# Substitutions in a minibinder against an endonuclease/exonuclease/phosphatase family protein

The target is an endonuclease/exonuclease/phosphatase family protein from Paraclostridium bifermentans.

Target sequence: MKIITYNIHKGMDAHNKDTLNGLLSFFKKINADVICLQEVLESIHYKILNDLNIKGYFFKTVELKGDNYGIAIYFIECVKHIDGFYLSSKKEQRGFIHTQFFINNKLVNIINTHLGLNEEEKYRLRKFIVM

Starting binder sequence: DDDDPDEALVLATIDDDDDDDDSSPPLVLRSSSSPGNPRILSLEEDGDRFRLEYYRVPRDDDGNPDFDNVELLASYTFSTAEELQAFLRERFRR

Here is the predicted structure of the unmutated complex.
Amino acid sequence: MKIITYNIHKGMDAHNKDTLNGLLSFFKKINADVICLQEVLESIHYKILNDLNIKGYFFKTVELKGDNYGIAIYFIECVKHIDGFYLSSKKEQRGFIHTQFFINNKLVNIINTHLGLNEEEKYRLRKFIVM
Amino acid sequence: DDDDPDEALVLATIDDDDDDDDSSPPLVLRSSSSPGNPRILSLEEDGDRFRLEYYRVPRDDDGNPDFDNVELLASYTFSTAEELQAFLRERFRR
Repeated sequence: MKIITYNIHKGMDAHNKDTLNGLLSFFKKINADVICLQEVLESIHYKILNDLNIKGYFFKTVELKGDNYGIAIYFIECVKHIDGFYLSSKKEQRGFIHTQFFINNKLVNIINTHLGLNEEEKYRLRKFIVM
Repeated sequence: DDDDPDEALVLATIDDDDDDDDSSPPLVLRSSSSPGNPRILSLEEDGDRFRLEYYRVPRDDDGNPDFDNVELLASYTFSTAEELQAFLRERFRR
């Protein structure tokens, strides 16, 4: 099983057709089972779904002019559970996606988040995961 | 610097359904990425080992990401999740 993570910098790394096609070609080449993205624009999320013909989930954390912004995950296998959660923040609203798969008789839990948290918020997230 | 670096955290747990009755400790993938120095982090597990790879996405002459020339910066192999986790904690402790 292969997992990749990539921050696409508010969609800047996929802002036009050529850069998006480059990104998608790279995803196909690396042949990942799960792709975790941060700083995703919702418009780019739908383009990724359509162009890769892949399943995915977008969780909005911030509303921007003309678009939504958040985190996303993409996967080949069927999802057992997927949900999004907000994190407390005094600056940009943040969150995480929790995803559960069965892959080759193994239970896989993936939490995708974009950190920018103070030390207390990081501690709370670590406690959530251990529990 | 905002008090908020471009840090991504992906946590994974992978449970074998054999004689495990508790989930293993989470695998914590921590990536430091910026618009000027974009990074891709890859973790592969094949039942026997873990492979952790770091990639840099170069910029073309127009400042756009060049995904045709993604550069492998480092590749590490671990026999256990505990070795991988210990490596991640030590290498990115800052």

All structures and changes in binding described here are computed predictions rather than measurements.

## 1. E7Y/A12N/L43A

Binder E7 and L43 form backbone hydrogen bonds with target L115 and I3, respectively, while A12 grazes target I3, N109 and I110. The design is predicted to bind much more weakly than the start. The binder shifts, and Y7 trades the backbone bond for contacts with target N7, Q38 and H114. Target T113 now pairs with binder A8 instead of L9, suggesting that the first strand slips out of register.

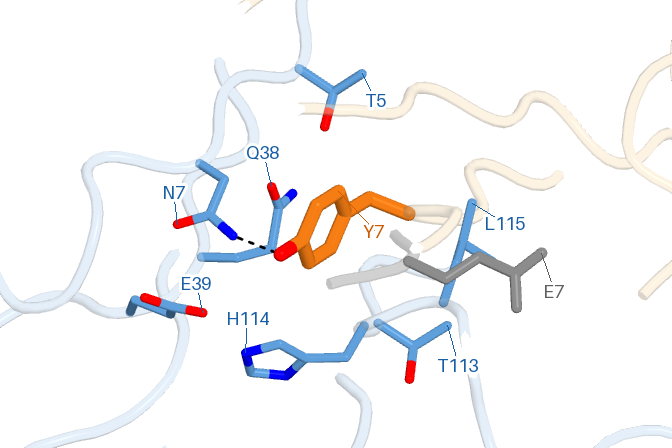
E7Y with the old binder overlaid on the new pose, showing the old side chain in gray, the new in orange and target residues, including N7, Q38 and H114, in blue. The close-ups each come from a single predicted structure, whose polar contacts are dashed; the text goes by what most predictions agree on, which may be fewer bonds.

## 2. L9F/I40F/Y55D

Binder L9 pairs with target T113 and touches L115, I40 rests against target Y6 and F26, and Y55 brushes target I30. Predicted binding is weaker than for the running best, still the start. In a shifted pose, F9 loses the backbone pairing, F40 adds target I4, and D55 makes no lasting contact. A ring may fit poorly at position 9, although its effect is not isolated.

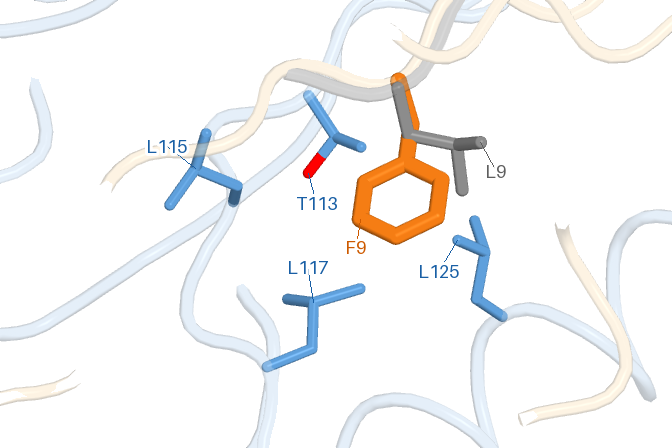
L9F with target T113, L115, L117 and L125.

## 3. V10T/D15E/R59S

Binder V10 sits against target T5, C36 and N112, D15 pairs with the backbone of target L107, and R59 forms a salt bridge with target D13. The design is predicted to bind about as tightly as the running best, which stays. T10 hydrogen-bonds to target T5, E15 keeps the pairing, and S59 loses the bridge. Threonine probably serves because it shares valine's small, branched shape.

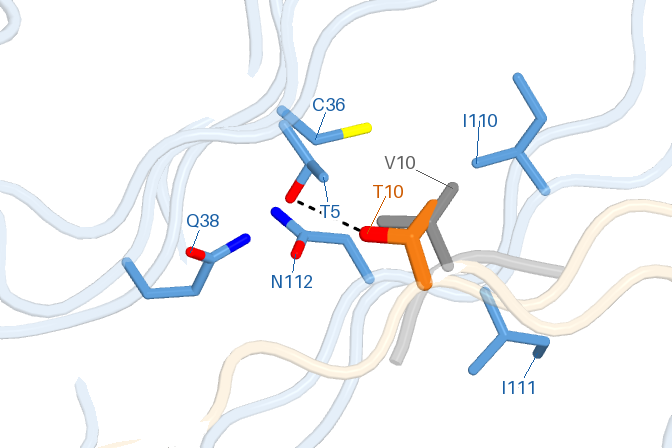
V10T with target T5, C36 and N112.

## 4. E7I/R39F/E45V

Binder E7 pairs with target L115, R39 grazes target T5 and Y6, and E45 pairs with target M1 while forming a salt bridge to K106. Predicted binding is essentially unchanged, and nothing is carried forward. I7 disengages, F39 remains marginal, and V45 keeps only the backbone bond. Neither the lost pairing nor the bridge appears essential.

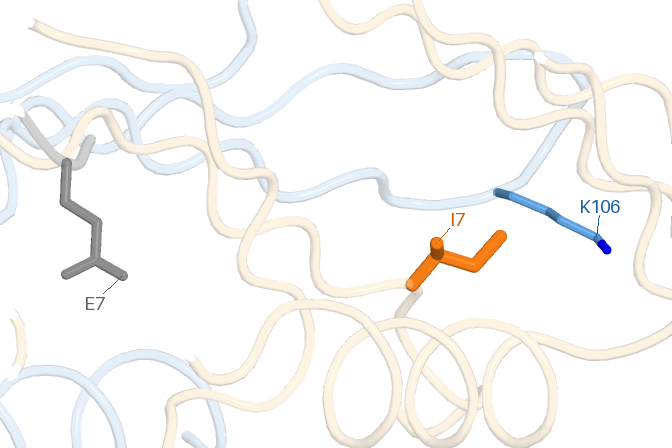
E7I with target K106, the old binder overlaid on the new pose.

## 5. E7R/I40A/E44Y

Binder E7 bonds to the backbone of target L115, I40 contacts target Y6 and F26, and E44 lies against target K2. This design is predicted to bind more weakly than the running best. R7 has no stable partner, Y44 stays on target K2, and A40 touches target I4 instead of the aromatic rings. Alanine is probably too short to cover that hydrophobic patch.

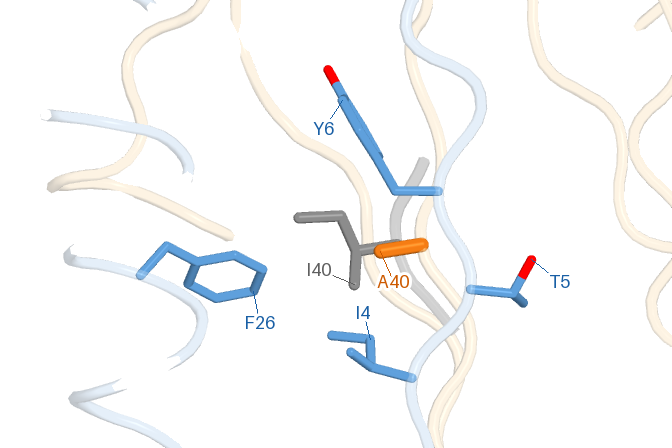
I40A with target I4, Y6 and F26.

## 6. P5E/I14R/L41I

Binder P5 brushes target L115, I14 contacts target M1 and K106, and L41 both pairs with and leans on target T5. Predicted binding stays level, so the running best stands. E5 is free of the target, R14 exchanges its packing for a backbone bond to target L107, and I41 preserves leucine's contacts. Position 41 seems to accept another aliphatic residue of the same size.

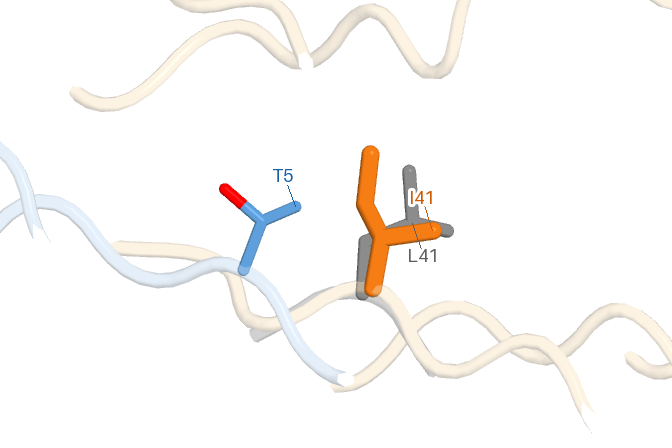
L41I with target T5.

## 7. D2E/V10W/I14D

Binder D2 grazes target K91, V10 nestles against target T5, C36 and N112, and I14 touches target M1 and K106. The result is weaker predicted binding than for the running best. E2 and D14 make little or no contact. The binder moves, W10 pairs with target I111, and binder L9, L11 and T13 lose their backbone bonds. Tryptophan likely overfills the valine site and displaces the strand.

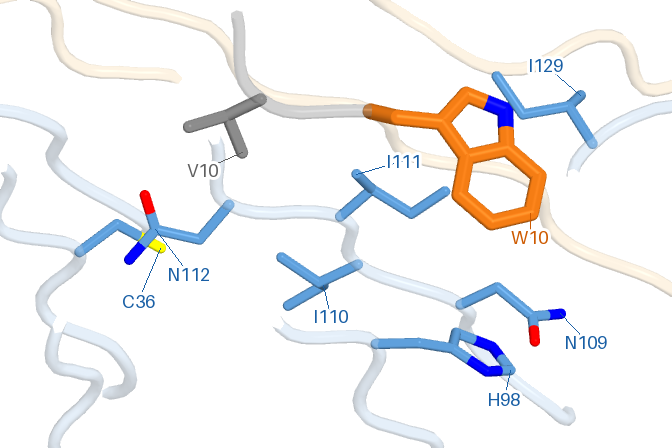
V10W with target C36, I111 and N112.

## 8. D4S/D17N/V70I

Binder D4 hydrogen-bonds to the backbone of target G116, D17 just reaches target N105, and V70 contacts target F26. The design is predicted to bind much like the running best and is not kept. S4 only grazes target L117, N17 hydrogen-bonds to the backbone of target N105, and I70 stays on target F26. The gain and loss may cancel, or both may be minor.

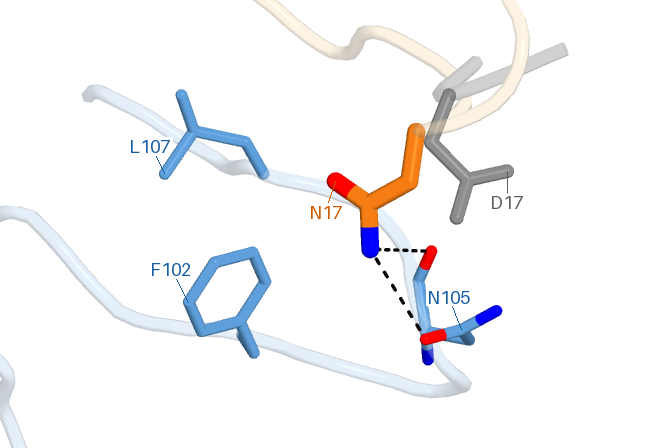
D17N with target F102, N105 and L107.

## 9. R39P/E44P/R59H

In the binder's third strand, R39 brushes target T5 and Y6, and E44 contacts target K2; loop residue R59 bridges to target D13. Binding is predicted to be far weaker than for the running best. The pose changes, with P39 against target T5 and both P44 and H59 disengaged. Because design 3 tolerates losing the bridge, the prolines are the likelier cause: they lack an amide hydrogen and tend to distort strands.

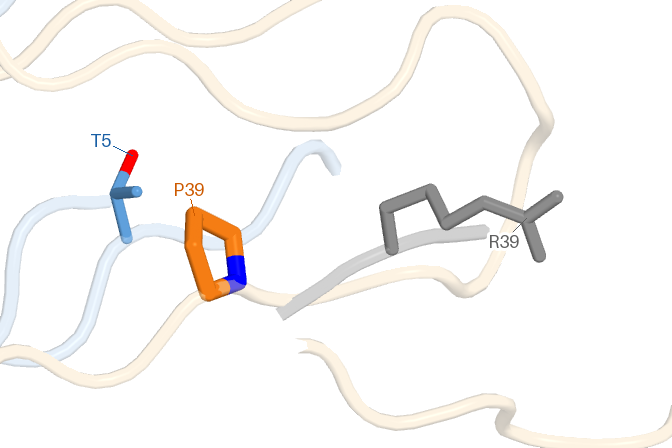
R39P with target T5, the old binder overlaid on the new pose.

## 10. I14V/S33G/P65D

Binder I14 touches target M1 and K106, S33 hydrogen-bonds to target H9, and P65 rests on target D13 and T19. Relative to the running best, the design is predicted to bind more weakly. The binder shifts, V14 and G33 make only glancing contacts, and D65 hydrogen-bonds to target Y6. Repulsion from target D13 may redirect the loop carrying the new aspartate.

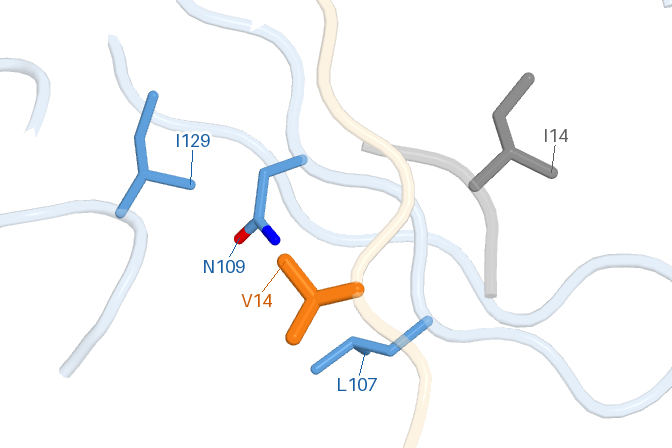
I14V with target L107, N109 and I129, the old binder overlaid on the new pose.

## 11. L9E/E44K/F67D

Binder L9 contacts target T113 and L115, E44 touches target K2, and F67 lies among target Y6, G22, L23 and F26. Predicted binding is weaker than for the running best. E9 and K44 lose contact in an altered pose, while D67 touches target F26 and I30 and forms a salt bridge with K29. The bridge probably cannot repay the cost of replacing hydrophobic side chains with charges.

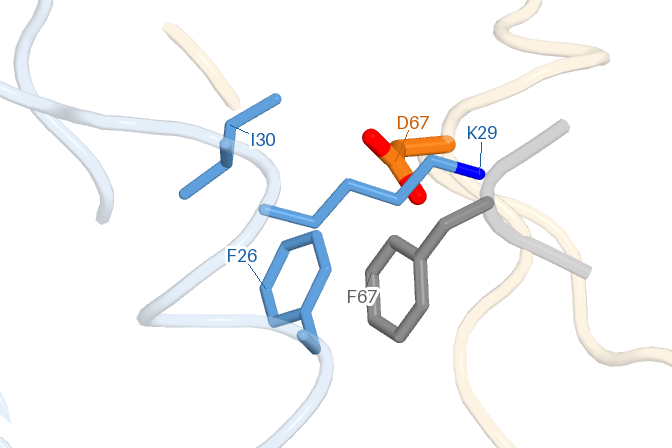
F67D with target F26, K29 and I30, the old binder overlaid on the new pose.

## 12. D4E/D15R/S33T

Binder D4, D15 and S33 hydrogen-bond to target G116, L107 and H9, respectively. Little change in binding is predicted, and the running best is retained. E4 and T33 lose their bonds, which appear dispensable. R15 keeps its bond, presumably because backbone pairing here depends little on side-chain charge.

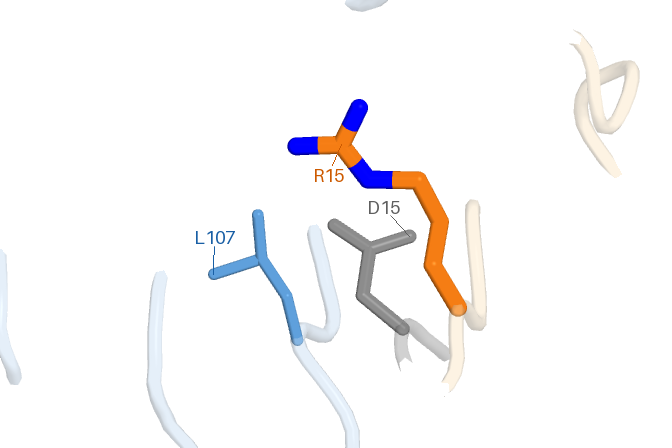
D15R with target L107.

## 13. L11R/P35N/S42K

Binder L11 pairs with target I111 and packs between it and I129, P35 touches target H9, and S42 skims target K2, I3, I4 and I30. The design is predicted to bind far more weakly than the running best. The binder cannot be placed reliably, so no new contacts explain the result. One plausible cause is arginine's charge in the hydrophobic site at position 11.

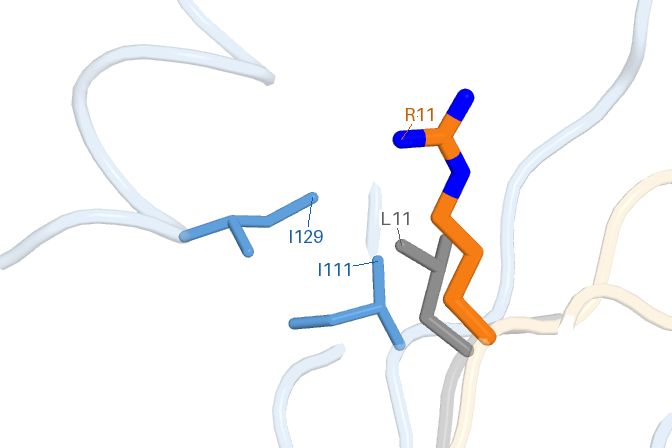
L11R with target I111 and I129.

## 14. A12V/D17L/P25L

Binder A12 grazes target I3, N109 and I110, D17 brushes target N105, and P25 has no stable contact. This design is predicted to bind more tightly and becomes the running best, with all three substitutions carried forward. V12 packs against target I3, while L17 contacts target F102, N105 and K106 and pairs with the N105 backbone. L25 stays off the interface. Added hydrophobic packing and longer strand pairing probably explain the gain, though no substitution is tested alone.

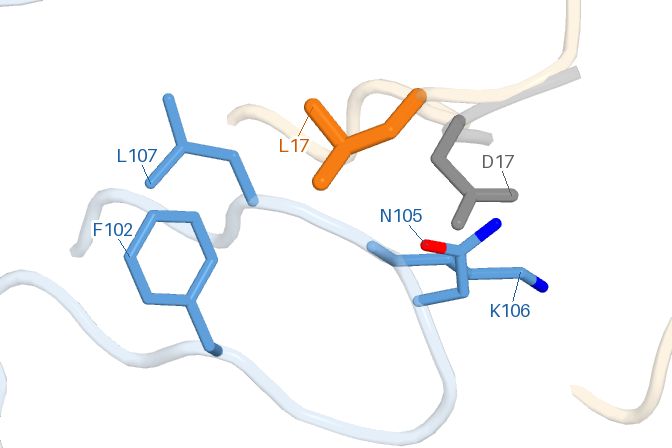
D17L with target F102, N105, K106 and L107.

## 15. D3E/V10Y/P35L

Binder D3 has no lasting partner, V10 contacts target T5, C36 and N112, and P35 touches target H9. Predicted binding is much weaker than for design 14. Y10 lies against target I111 instead, E3 and L35 make no contact, and binder L9 and L11 lose packing. As with tryptophan, a large ring seems not to fit at position 10.

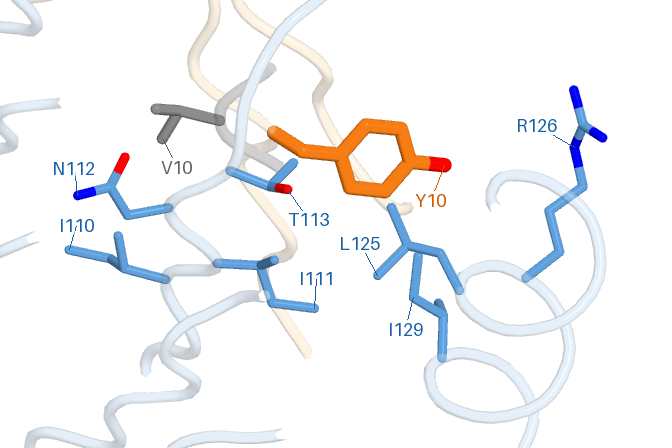
V10Y with target I111, N112 and L125.

## 16. D6T/D15R/P65Y

Binder D6 sits near the like-charged target E39, D15 pairs with target L107, and P65 contacts target D13 and T19. Tighter binding is predicted than for design 14, and all three substitutions join the running best. T6 hydrogen-bonds to target N7, E39 and H114 and touches L115, while R15 and Y65 keep their predecessors' partners. Replacing repulsion with hydrogen bonds is a likely reason, but the other substitutions may contribute.

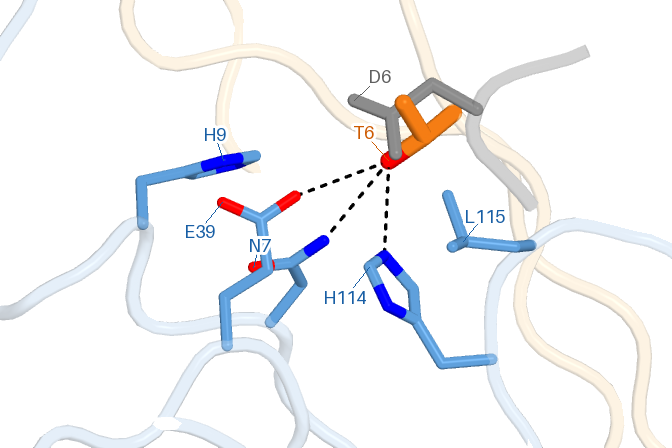
D6T with target N7, E39, H114 and L115.

## 17. D62Q/S79A/R89E

Binder D62 grazes target K17, while S79 and R89 have no stable contacts. The design is predicted to bind about as tightly as design 16, which remains the running best. Q62 and A79 are unengaged, and E89 forms a salt bridge with target R126. The cost of removing water from the charges may offset their attraction.

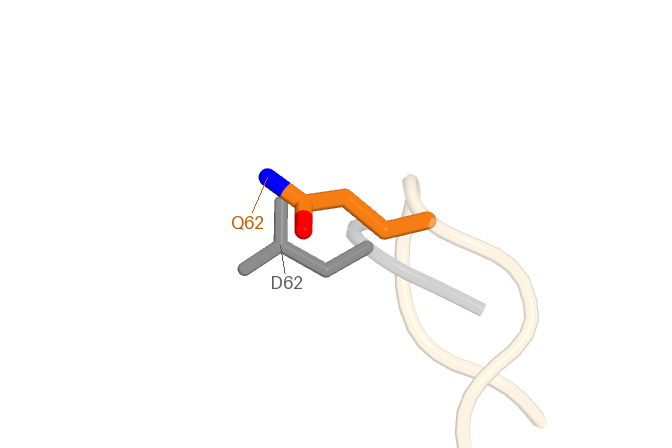
D62Q, with no target residue close enough to draw.

## 18. E7S/L41F/E45Q

Binder E7 pairs with target L115 and G116, L41 with target T5, and E45 with target M1 while bridging to K106. Compared with the running best, binding is predicted to be far weaker. These backbone bonds persist, but the bridge disappears and binder T6 loses its bonds to target N7 and E39. Since design 4 tolerates replacing both glutamates, the bulk of F41 is a possible cause, although its contacts do not show this.

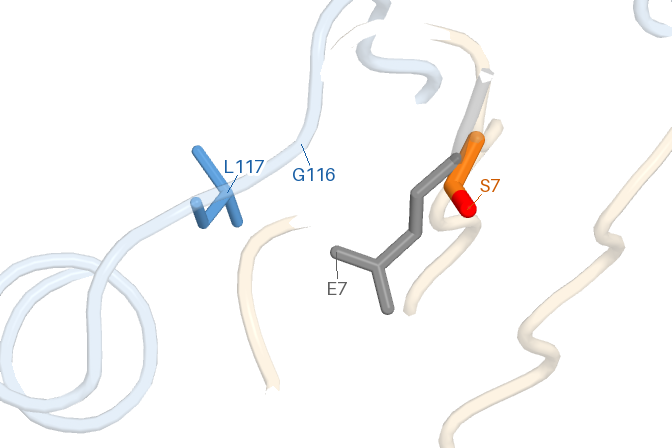
E7S with target G116 and L117.

## What the predictions favor

The best design overall is design 16, which carries D6T/A12V/D15R/D17L/P25L/P65Y. It is predicted to bind far more tightly than the start, with a confidently modelled interface.

Final binder sequence: DDDDPTEALVLVTIRDLDDDDDSSLPLVLRSSSSPGNPRILSLEEDGDRFRLEYYRVPRDDDGNYDFDNVELLASYTFSTAEELQAFLRERFRR

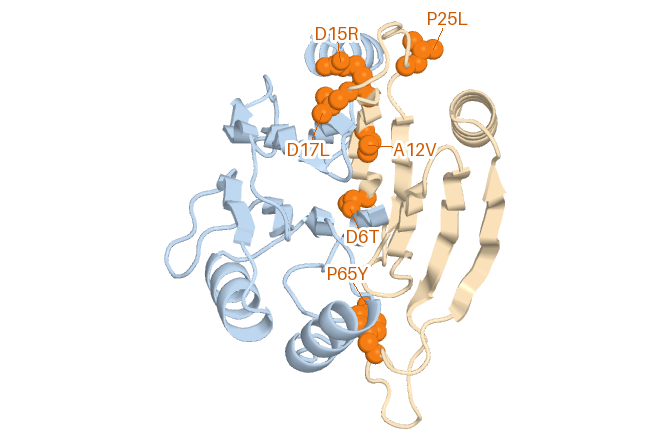
The final complex, with the target in pale blue, the binder in pale orange and side chains that differ from the start as orange spheres.

The predictions favor a binder whose first and third strands pair with the target backbone, through binder positions 7, 9, 11, 13 and 15, extended by loop position 17, and through 41, 43 and 45. Side chains along this framework are best aliphatic and moderate in size: leucine at 9, 11 and 17, valine at 12, isoleucine at 40, and leucine or isoleucine at 41. Position 10 suits a small, branched valine or threonine.

Near target E39, the predictions favor a neutral hydrogen-bonding residue, threonine, at binder position 6. The hydrophobic patch around target Y6 and F26 is covered by binder I40, F67 and V70. Position 15 accepts either charge, and individual salt bridges appear to add little.

Because every design combines substitutions, the features to avoid are inferred: aromatic rings at binder positions 9 and 10 and possibly 41, charges at 9, 11 and 67, aspartate at 65, alanine at 40, and proline within the third strand.